# A nanobody against a helical face of a bacterial M15C peptidase

The nanobody covered a mostly helical surface of its target, a bacterial Peptidase M15C domain-containing protein. Two helices and an adjoining loop formed the site, where leucines and a tyrosine lay among charged side chains, many of them acidic.

Target sequence: MTLRQKQSLFARLICELIPHIFDQGYEVTLGDAWAKSGHCKNSNHYIRLAIDLNLFKDGKYLTDTESHKPFGEYWESLHPLCAWGGRFSQPDGNHYSLKHNGRA

Starting nanobody (VHH) sequence: QVQLQESGGGLVQPGGSLRLSCAASGFTVSDYVMSWVRQAPGEGREWVSSIGVYTGNPYYADSVKGRFTIARDNVKNTLYLLMDSLKSDDTAVYYCAKYAPGSDGYGPFYYWGQGTQVTVSS

Predicted complex (target, then binder):
């Protein structure tokens, strides 16, 4: 699968994740979907294969990895390439991505 | 109680076609990500296909893309895998799997049926 094909797949899969979050009674705003800097070296944000989501419930901003976990697991269920940052050795619970060349 | 019953497997020649069915009870198929996985003799489980909840978009492993079609029938509460252009490498037990939210187990799939055997033999 080419990089462009993965970018298209990522966009389609995000269309599954975001409606699920709202259906569960949460709200989300979009954080970094593409960046030139400000993330780890070789970050999938630099190649448009990652997005940060800001999660809210009843107007409260939820920053902890555990609040993201139901949505991280839902994301992982969609496709084997789906990676959720809550699984990282340094957890990044708002990070949703596709695996590419050994990176998430 | 969640139950999944696969059927429709059998012996088929290369280039042949089969339709697998997965009758579901205890939940509504359209409310969950549903998947097909397969296991060849002596191999680990291999993801084949999934179908999304909100878009209804299908997703396929590269090895089956263009040959297999996942579908669901919400009236019959049944998941299907339409398999065309079958190859010997497709020989496996095929399982349907239901996404199980809130699990602490590894992987997203918690419920699956007993499987149905597909054998592609020249």
């Amino acid at each position: 699968m080419t990089l462009r094909q993965k970018q298209s797949l990522f966009a389609r899969l995000i269309c599954e994740l975001i409606p699920h979050i709202f259906d569960q009674g949460y709200e989300v705003t979009l954080g970094d979907a593409w960046a030139k800097s400000g993330h780890c070296k070789n970050s999938n944000h630099y190649i448009r294969l990652a997005i940060d989501l800001n999660l809210f419930k009843d107007g409260k901003y939820l920053t902890d990895t555990e609040s993201h976990k139901p949505f991280g697991e839902y994301w992982e269920s969609l496709h084997p390439l789906c990676a959720w940052g809550g699984r990282f050795s340094q957890p990044d619970g708002n990070h949703y991505s596709l695996k590419h060349n050994g990176r998430a | 109680q969640v139950q999944l019953q696969e059927s429709g497997g059998g012996l088929v020649q290369p280039g042949g076609s089969l339709r697998l069915s997965c009758a579901a009870s205890g939940f509504t198929v359209s409310d969950y990500v549903m998947s097909w996985v397969r296991q060849a003799p002596g191999e680990g489980r291999e993801w084949v296909s999934s179908i999304g909840v909100y878009t209804g978009n299908p997703y396929y492993a590269d090895s089956v893309k263009g040959r297999f079609t996942i579908a669901r029938d919400n009236v019959k509460n049944t998941l299907y895998l339409l398999m065309d252009s079958l190859k010997s490498d497709d020989t496996a037990v095929y399982y349907c799997a239901k996404y199980a939210p809130g699990s602490d187990g590894y992987g997203p799939f918690y419920y699956w049926g007993q499987g149905t055997q597909v054998t592609v033999s020249s």

Residues were numbered sequentially along each chain, without an antibody numbering scheme. All structures were predicted, and changes in binding were judged by a model's score for the interface, with nothing measured in the lab. At each step, a script made one or more substitutions in the incumbent, the best design up to that point.

## CDR2 and its neighbouring loops

Step 1 made T55R in CDR2. The binder's threonine had rested against target C15 and E16, hydrogen bonding to E16 through both backbone and side chain. Predicted binding became far weaker, and the model could no longer place the nanobody reliably. Arginine might have seemed a natural partner for glutamate, but threonine probably suited this spot because its short side chain held a hydroxyl close to the backbone, letting both groups engage the same residue.

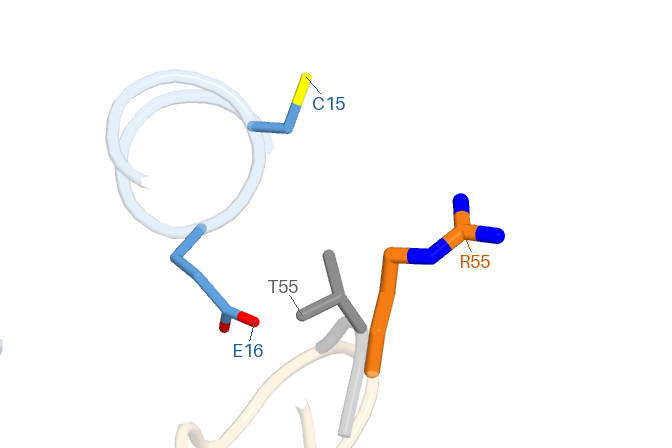
T55R beside target C15 and E16, with the old side chain in gray, the new one in orange and target residues in blue. These views use one predicted model apiece and draw its polar contacts as dashes; the description keeps to bonds found in a majority of the models.

Step 2 combined V33K+V53I+F109L. Binder V33, in CDR1, had lain against target Y74 and L78, the backbone of V53 had hydrogen bonded to target E16, and F109 had lacked a lasting contact. The variant was far inferior by the score, and its position on the target was uncertain. Pressing a charged lysine into a hydrophobic patch was a plausible cause, although the three effects could not be separated.

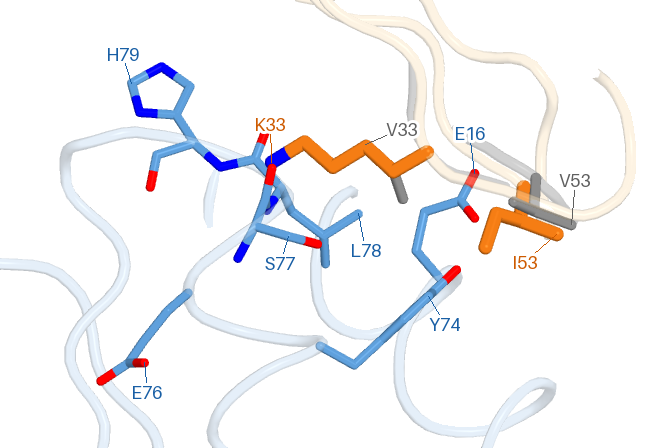
V33K and V53I laid onto the earlier pose, near target E16, Y74 and L78.

Step 3 tried S103K at a CDR3 serine that had no consistent contact with the target. Predicted affinity was essentially unchanged, and the starting design remained the incumbent. The lysine found no stable partner either, suggesting that positive charge offered little unless it reached one of the target's acidic groups.

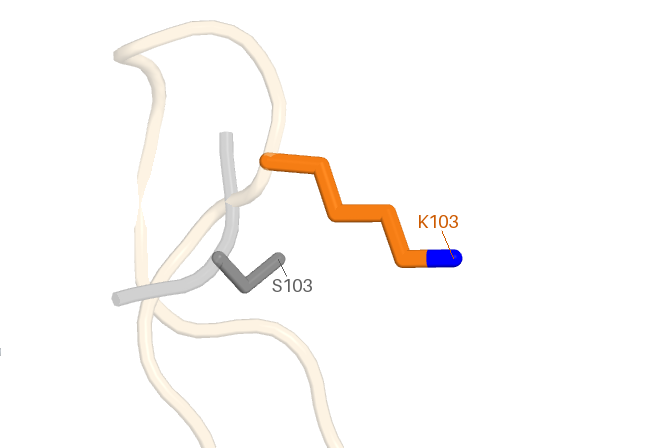
S103K, with no target residue close enough to be drawn.

Step 4 introduced G52E+Y99W+S103T. Binder G52 had only grazed target E16, and S103 had stayed clear. Binder Y99 had nestled against target E73, Y74 and S77, with a hydrogen bond to the Y74 backbone. Predicted affinity fell steeply, and no dependable pose emerged. The new glutamate may have repelled target E16, while tryptophan lacked the tyrosine hydroxyl and demanded more room. Either could have been responsible.

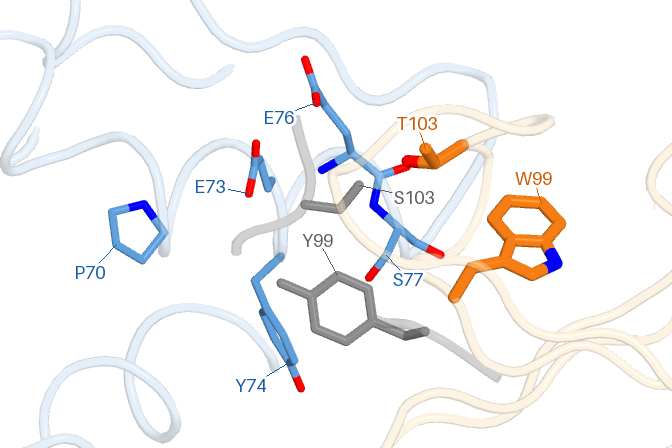
Y99W and S103T laid onto the earlier pose, with target E73, Y74 and S77.

Step 5 made V53K alone, at the valine whose backbone had bonded to target E16. The result was much weaker predicted binding, with no trustworthy arrangement of the complex. Lysine could in principle have kept a backbone bond, so that contact did not explain the loss. Perhaps the long, charged side chain fitted poorly within the loop, despite the acidic target residues nearby.

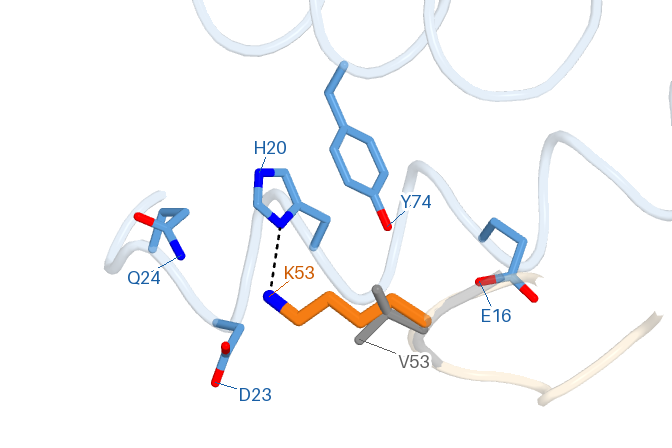
V53K with target E16, H20, D23 and Y74.

Step 6 brought together G52L+Y59W+S103D. Binder Y59 had leaned on target L9, L13 and H79, whereas G52 had just brushed target E16 and S103 had no regular partner. By the score this design was greatly inferior, and the model could not settle its placement. Tryptophan may have been too large for the surface that held the tyrosine, but the combination established nothing about any one substitution.

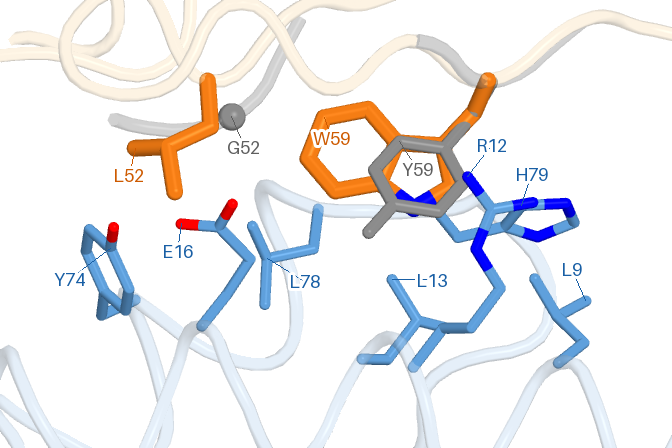
Y59W and G52L laid onto the earlier pose, among target L9, L13, E16, L78 and H79.

## The target patch around Y74 and L78

Step 7 tested V33P, at the CDR1 valine that had touched target Y74 and L78. Predicted affinity rose, and the variant became the incumbent. Proline lay against the same two residues, so no new partner accounted for the gain. Its compact, nonpolar ring suited the patch, and its restricted backbone may have helped hold CDR1 in a matching shape.

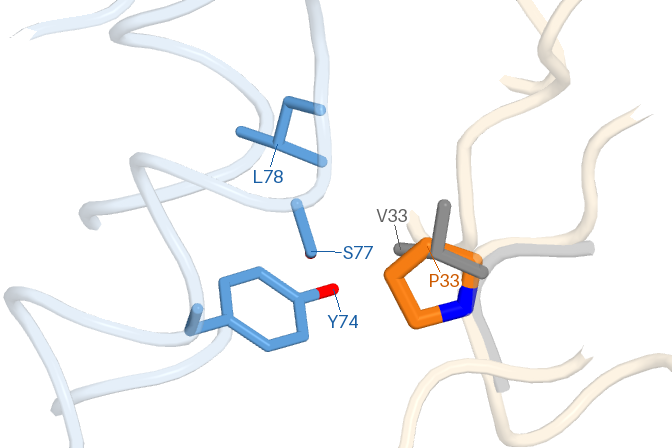
V33P beside target Y74, S77 and L78.

Step 8 added G52L+V53P+N57S to the design carrying P33. In CDR2, G52 had skimmed target E16, the V53 backbone had bonded to that glutamate, and N57 had hydrogen bonded to target R12. Predicted binding grew stronger, and all three substitutions were carried forward.

Binder L52 now reached across target E16 and L78, and S57 preserved the bond to target R12. P53, which had no backbone NH to donate, lost its position's hydrogen bond and made only slight contact with target E16 and Y74. Elsewhere, binder P108 gained contact with target E73. Leucine plausibly filled space between the two helices that glycine had left empty, though it could not be credited alone. Its presence in step 6 as well showed that a rejected combination could contain a usable substitution.

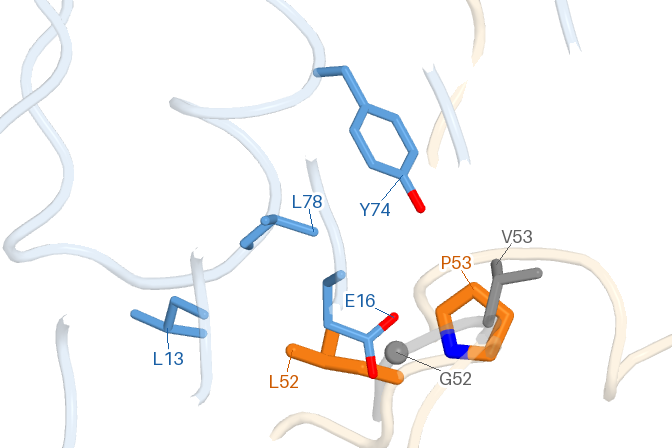
G52L and V53P with target L13, E16, Y74 and L78.

## CDR2 and CDR3 across the two helices

Step 9 applied Y99T+G102R+Y106W, all in CDR3. Y99 had covered target E73, Y74 and S77, the G102 backbone had bonded to target E73, and Y106 had lightly touched target K69 and E73. A large fall in predicted affinity followed, and the binding geometry became unreliable. Threonine was probably too short to replace the aromatic ring, and the two bulkier residues may also have distorted the loop.

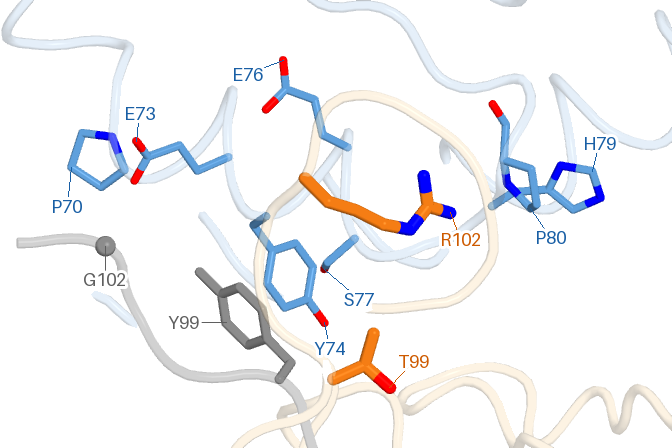
Y99T and G102R with target E73, Y74, E76 and S77.

Step 10 consisted of L52H+Y59S+G107E. Binder L52 had spanned target E16 and L78, Y59 had rested on target L9, L13 and H79, and the G107 backbone had bonded to target E73. This variant proved far inferior by the score and yielded no credible pose. Two hydrophobic contacts had been given more polar residues, and a negative charge had been placed near a target glutamate. Any of these changes could have contributed.

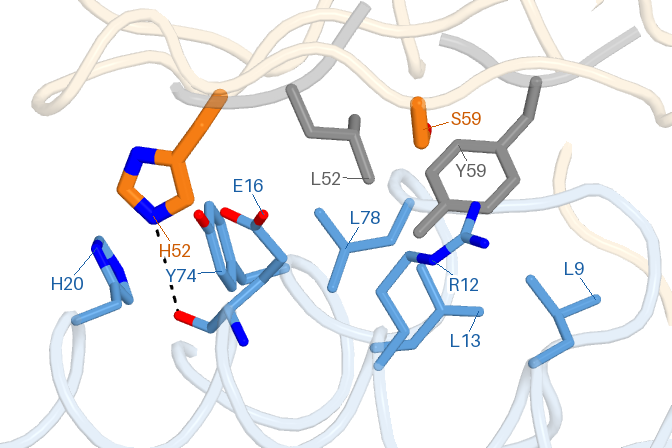
L52H and Y59S with target L9, L13, E16 and L78.

Step 11 made D31N+S57A+G102D. Binder D31 had no persistent contact, S57 had hydrogen bonded to target R12, and G102 had used its backbone to bond to target E73. Predicted binding was much weaker, with the complex too uncertain for contacts to be read. Alanine removed the hydroxyl that had engaged the arginine, and aspartate may have been repelled by target E73, but their shares of the loss were unknown.

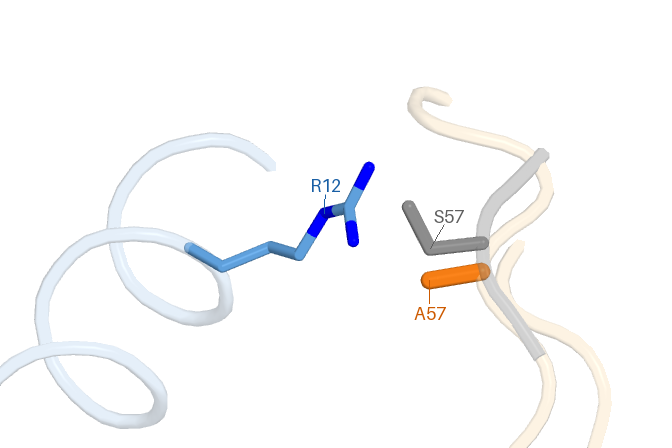
S57A beside target R12.

Step 12 tried L52M+Y54L+G102D. Binder Y54 had stretched along target E16, P19, H20 and D23, bonding to E16 through its backbone and to D23 through its hydroxyl. L52 had contacted target E16 and L78, and G102 had bonded to target E73. Predicted affinity fell sharply, and the model found no convincing placement. Leucine could supply neither the tyrosine's broad ring nor its hydroxyl, which was a likely cost. G102D had now appeared in two heavy losses, though never by itself.

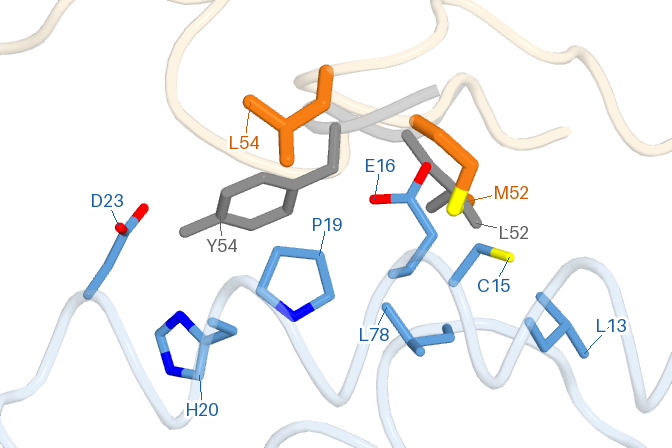
Y54L and L52M laid onto the earlier pose, with target E16, P19, H20, D23 and L78.

## The loops facing target E73 to P80

Step 13 introduced P58T+G102S+F109N. Of these binder residues, only G102 had held a steady contact, its backbone bond to target E73. The variant was superior by the score and replaced the incumbent. S102 retained that bond, while T58 and N109 had no stable partners on the target, so the contacts left the gain unexplained. A change in loop shape or flexibility was possible. Position 102 evidently did not require glycine, at least when the replacement was small and neutral.

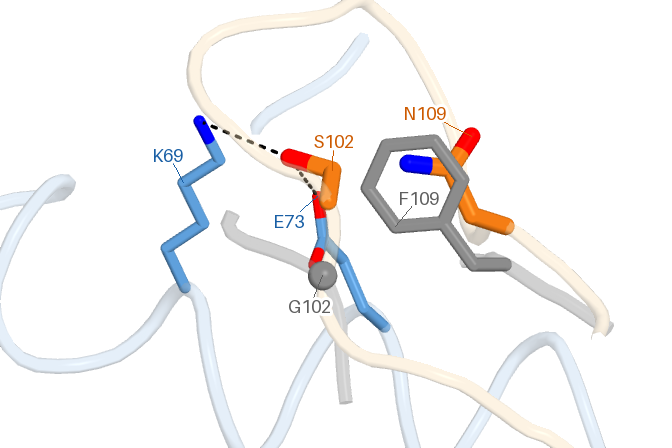
G102S and F109N with target K69 and E73.

Step 14 restored three starting residues through P33V+P53V+S102G. Binder P33 had sat against target Y74 and L78, P53 had grazed target E16 and Y74, and the S102 backbone had bonded to target E73. Predicted binding turned far weaker, and the pose could no longer be trusted. All three restored residues had been tolerated at the start, which suggested that their effect depended on their neighbours. The prolines may have supported the loops around binder L52, although only P33 had been tested alone.

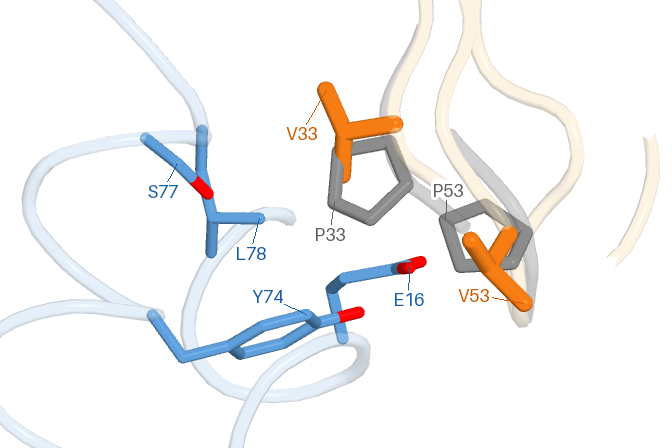
P33V and P53V near target E16, Y74, S77 and L78.

Step 15 made P108G in CDR3, where the proline had pressed against target E73 and E76. Predicted affinity rose, and the glycine was kept. G108 itself had no lasting contact, but binder P101 now settled against target S77, L78 and H79. Meanwhile, binder Y99 lost its contact with target E73, and S102 lost its backbone bond to the same residue. Glycine's freedom probably let CDR3 rearrange, trading those interactions for a closer fit at the end of the helix.

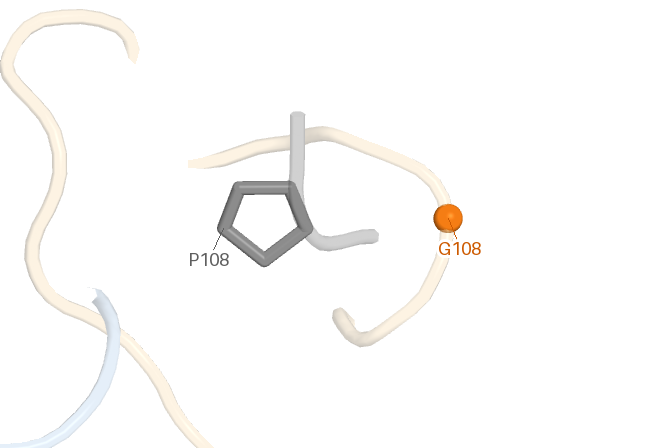
P108G with the old binder laid onto the new pose and no target residue close enough to be drawn.

Step 16 tested P101S, at the binder proline that lay across target S77, L78, H79 and P80. The design was far inferior by the score, so the incumbent stood. The nanobody shifted on the target, S101 only brushed target E73, and binder Y99 regained contact with that glutamate. A small, polar serine apparently could not replace the ring's nonpolar surface or its restraint on the backbone.

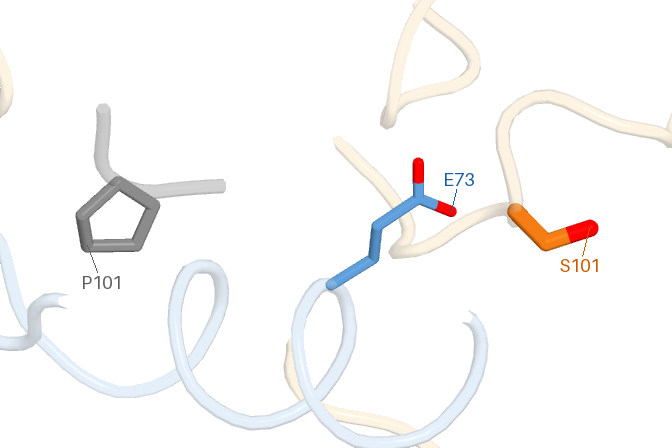
P101S near target E73, with the old binder laid onto the new pose.

## The interface as a whole

The best design came from step 15 and carried V33P+G52L+V53P+N57S+P58T+G102S+P108G+F109N. Its predicted binding was far stronger than that of the starting nanobody, and its interface was modelled with confidence. In this complex, binder N109 also hydrogen bonded to target E73.

Final sequence: QVQLQESGGGLVQPGGSLRLSCAASGFTVSDYPMSWVRQAPGEGREWVSSILPYTGSTYYADSVKGRFTIARDNVKNTLYLLMDSLKSDDTAVYYCAKYAPSSDGYGGNYYWGQGTQVTVSS

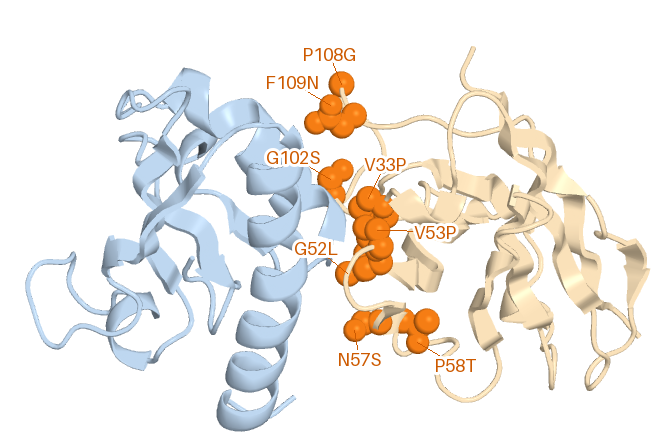
The whole final complex, with the target in pale blue, the binder in pale orange and side chains that differ from the start as orange spheres.

The predictions favored compact, nonpolar side chains around target L78, supplied by binder P33, L52 and P101. Aromatic binder residues surrounded them: Y54 along target E16, P19, H20 and D23, Y59 on target L9, L13 and H79, Y99 on target Y74 and S77, and framework W47 on target P80. The tyrosines were replaced only in combinations and W47 was never varied, so their individual importance was less certain. Target E16 was well served by short-range hydrogen bonds from binder T55 and the Y54 backbone.

Single substitutions gave the clearest guidance, favoring proline at binder positions 33 and 101 but a flexible glycine at 108. They argued against long, positively charged residues at 53 and 55, even beside acidic target residues. More tentatively, the combinations argued against charge at 33, 52, 102 and 107, and against enlarging or shrinking the three tyrosines. Overall, the predictions favored close nonpolar packing and neutral hydrogen-bond donors over added charge.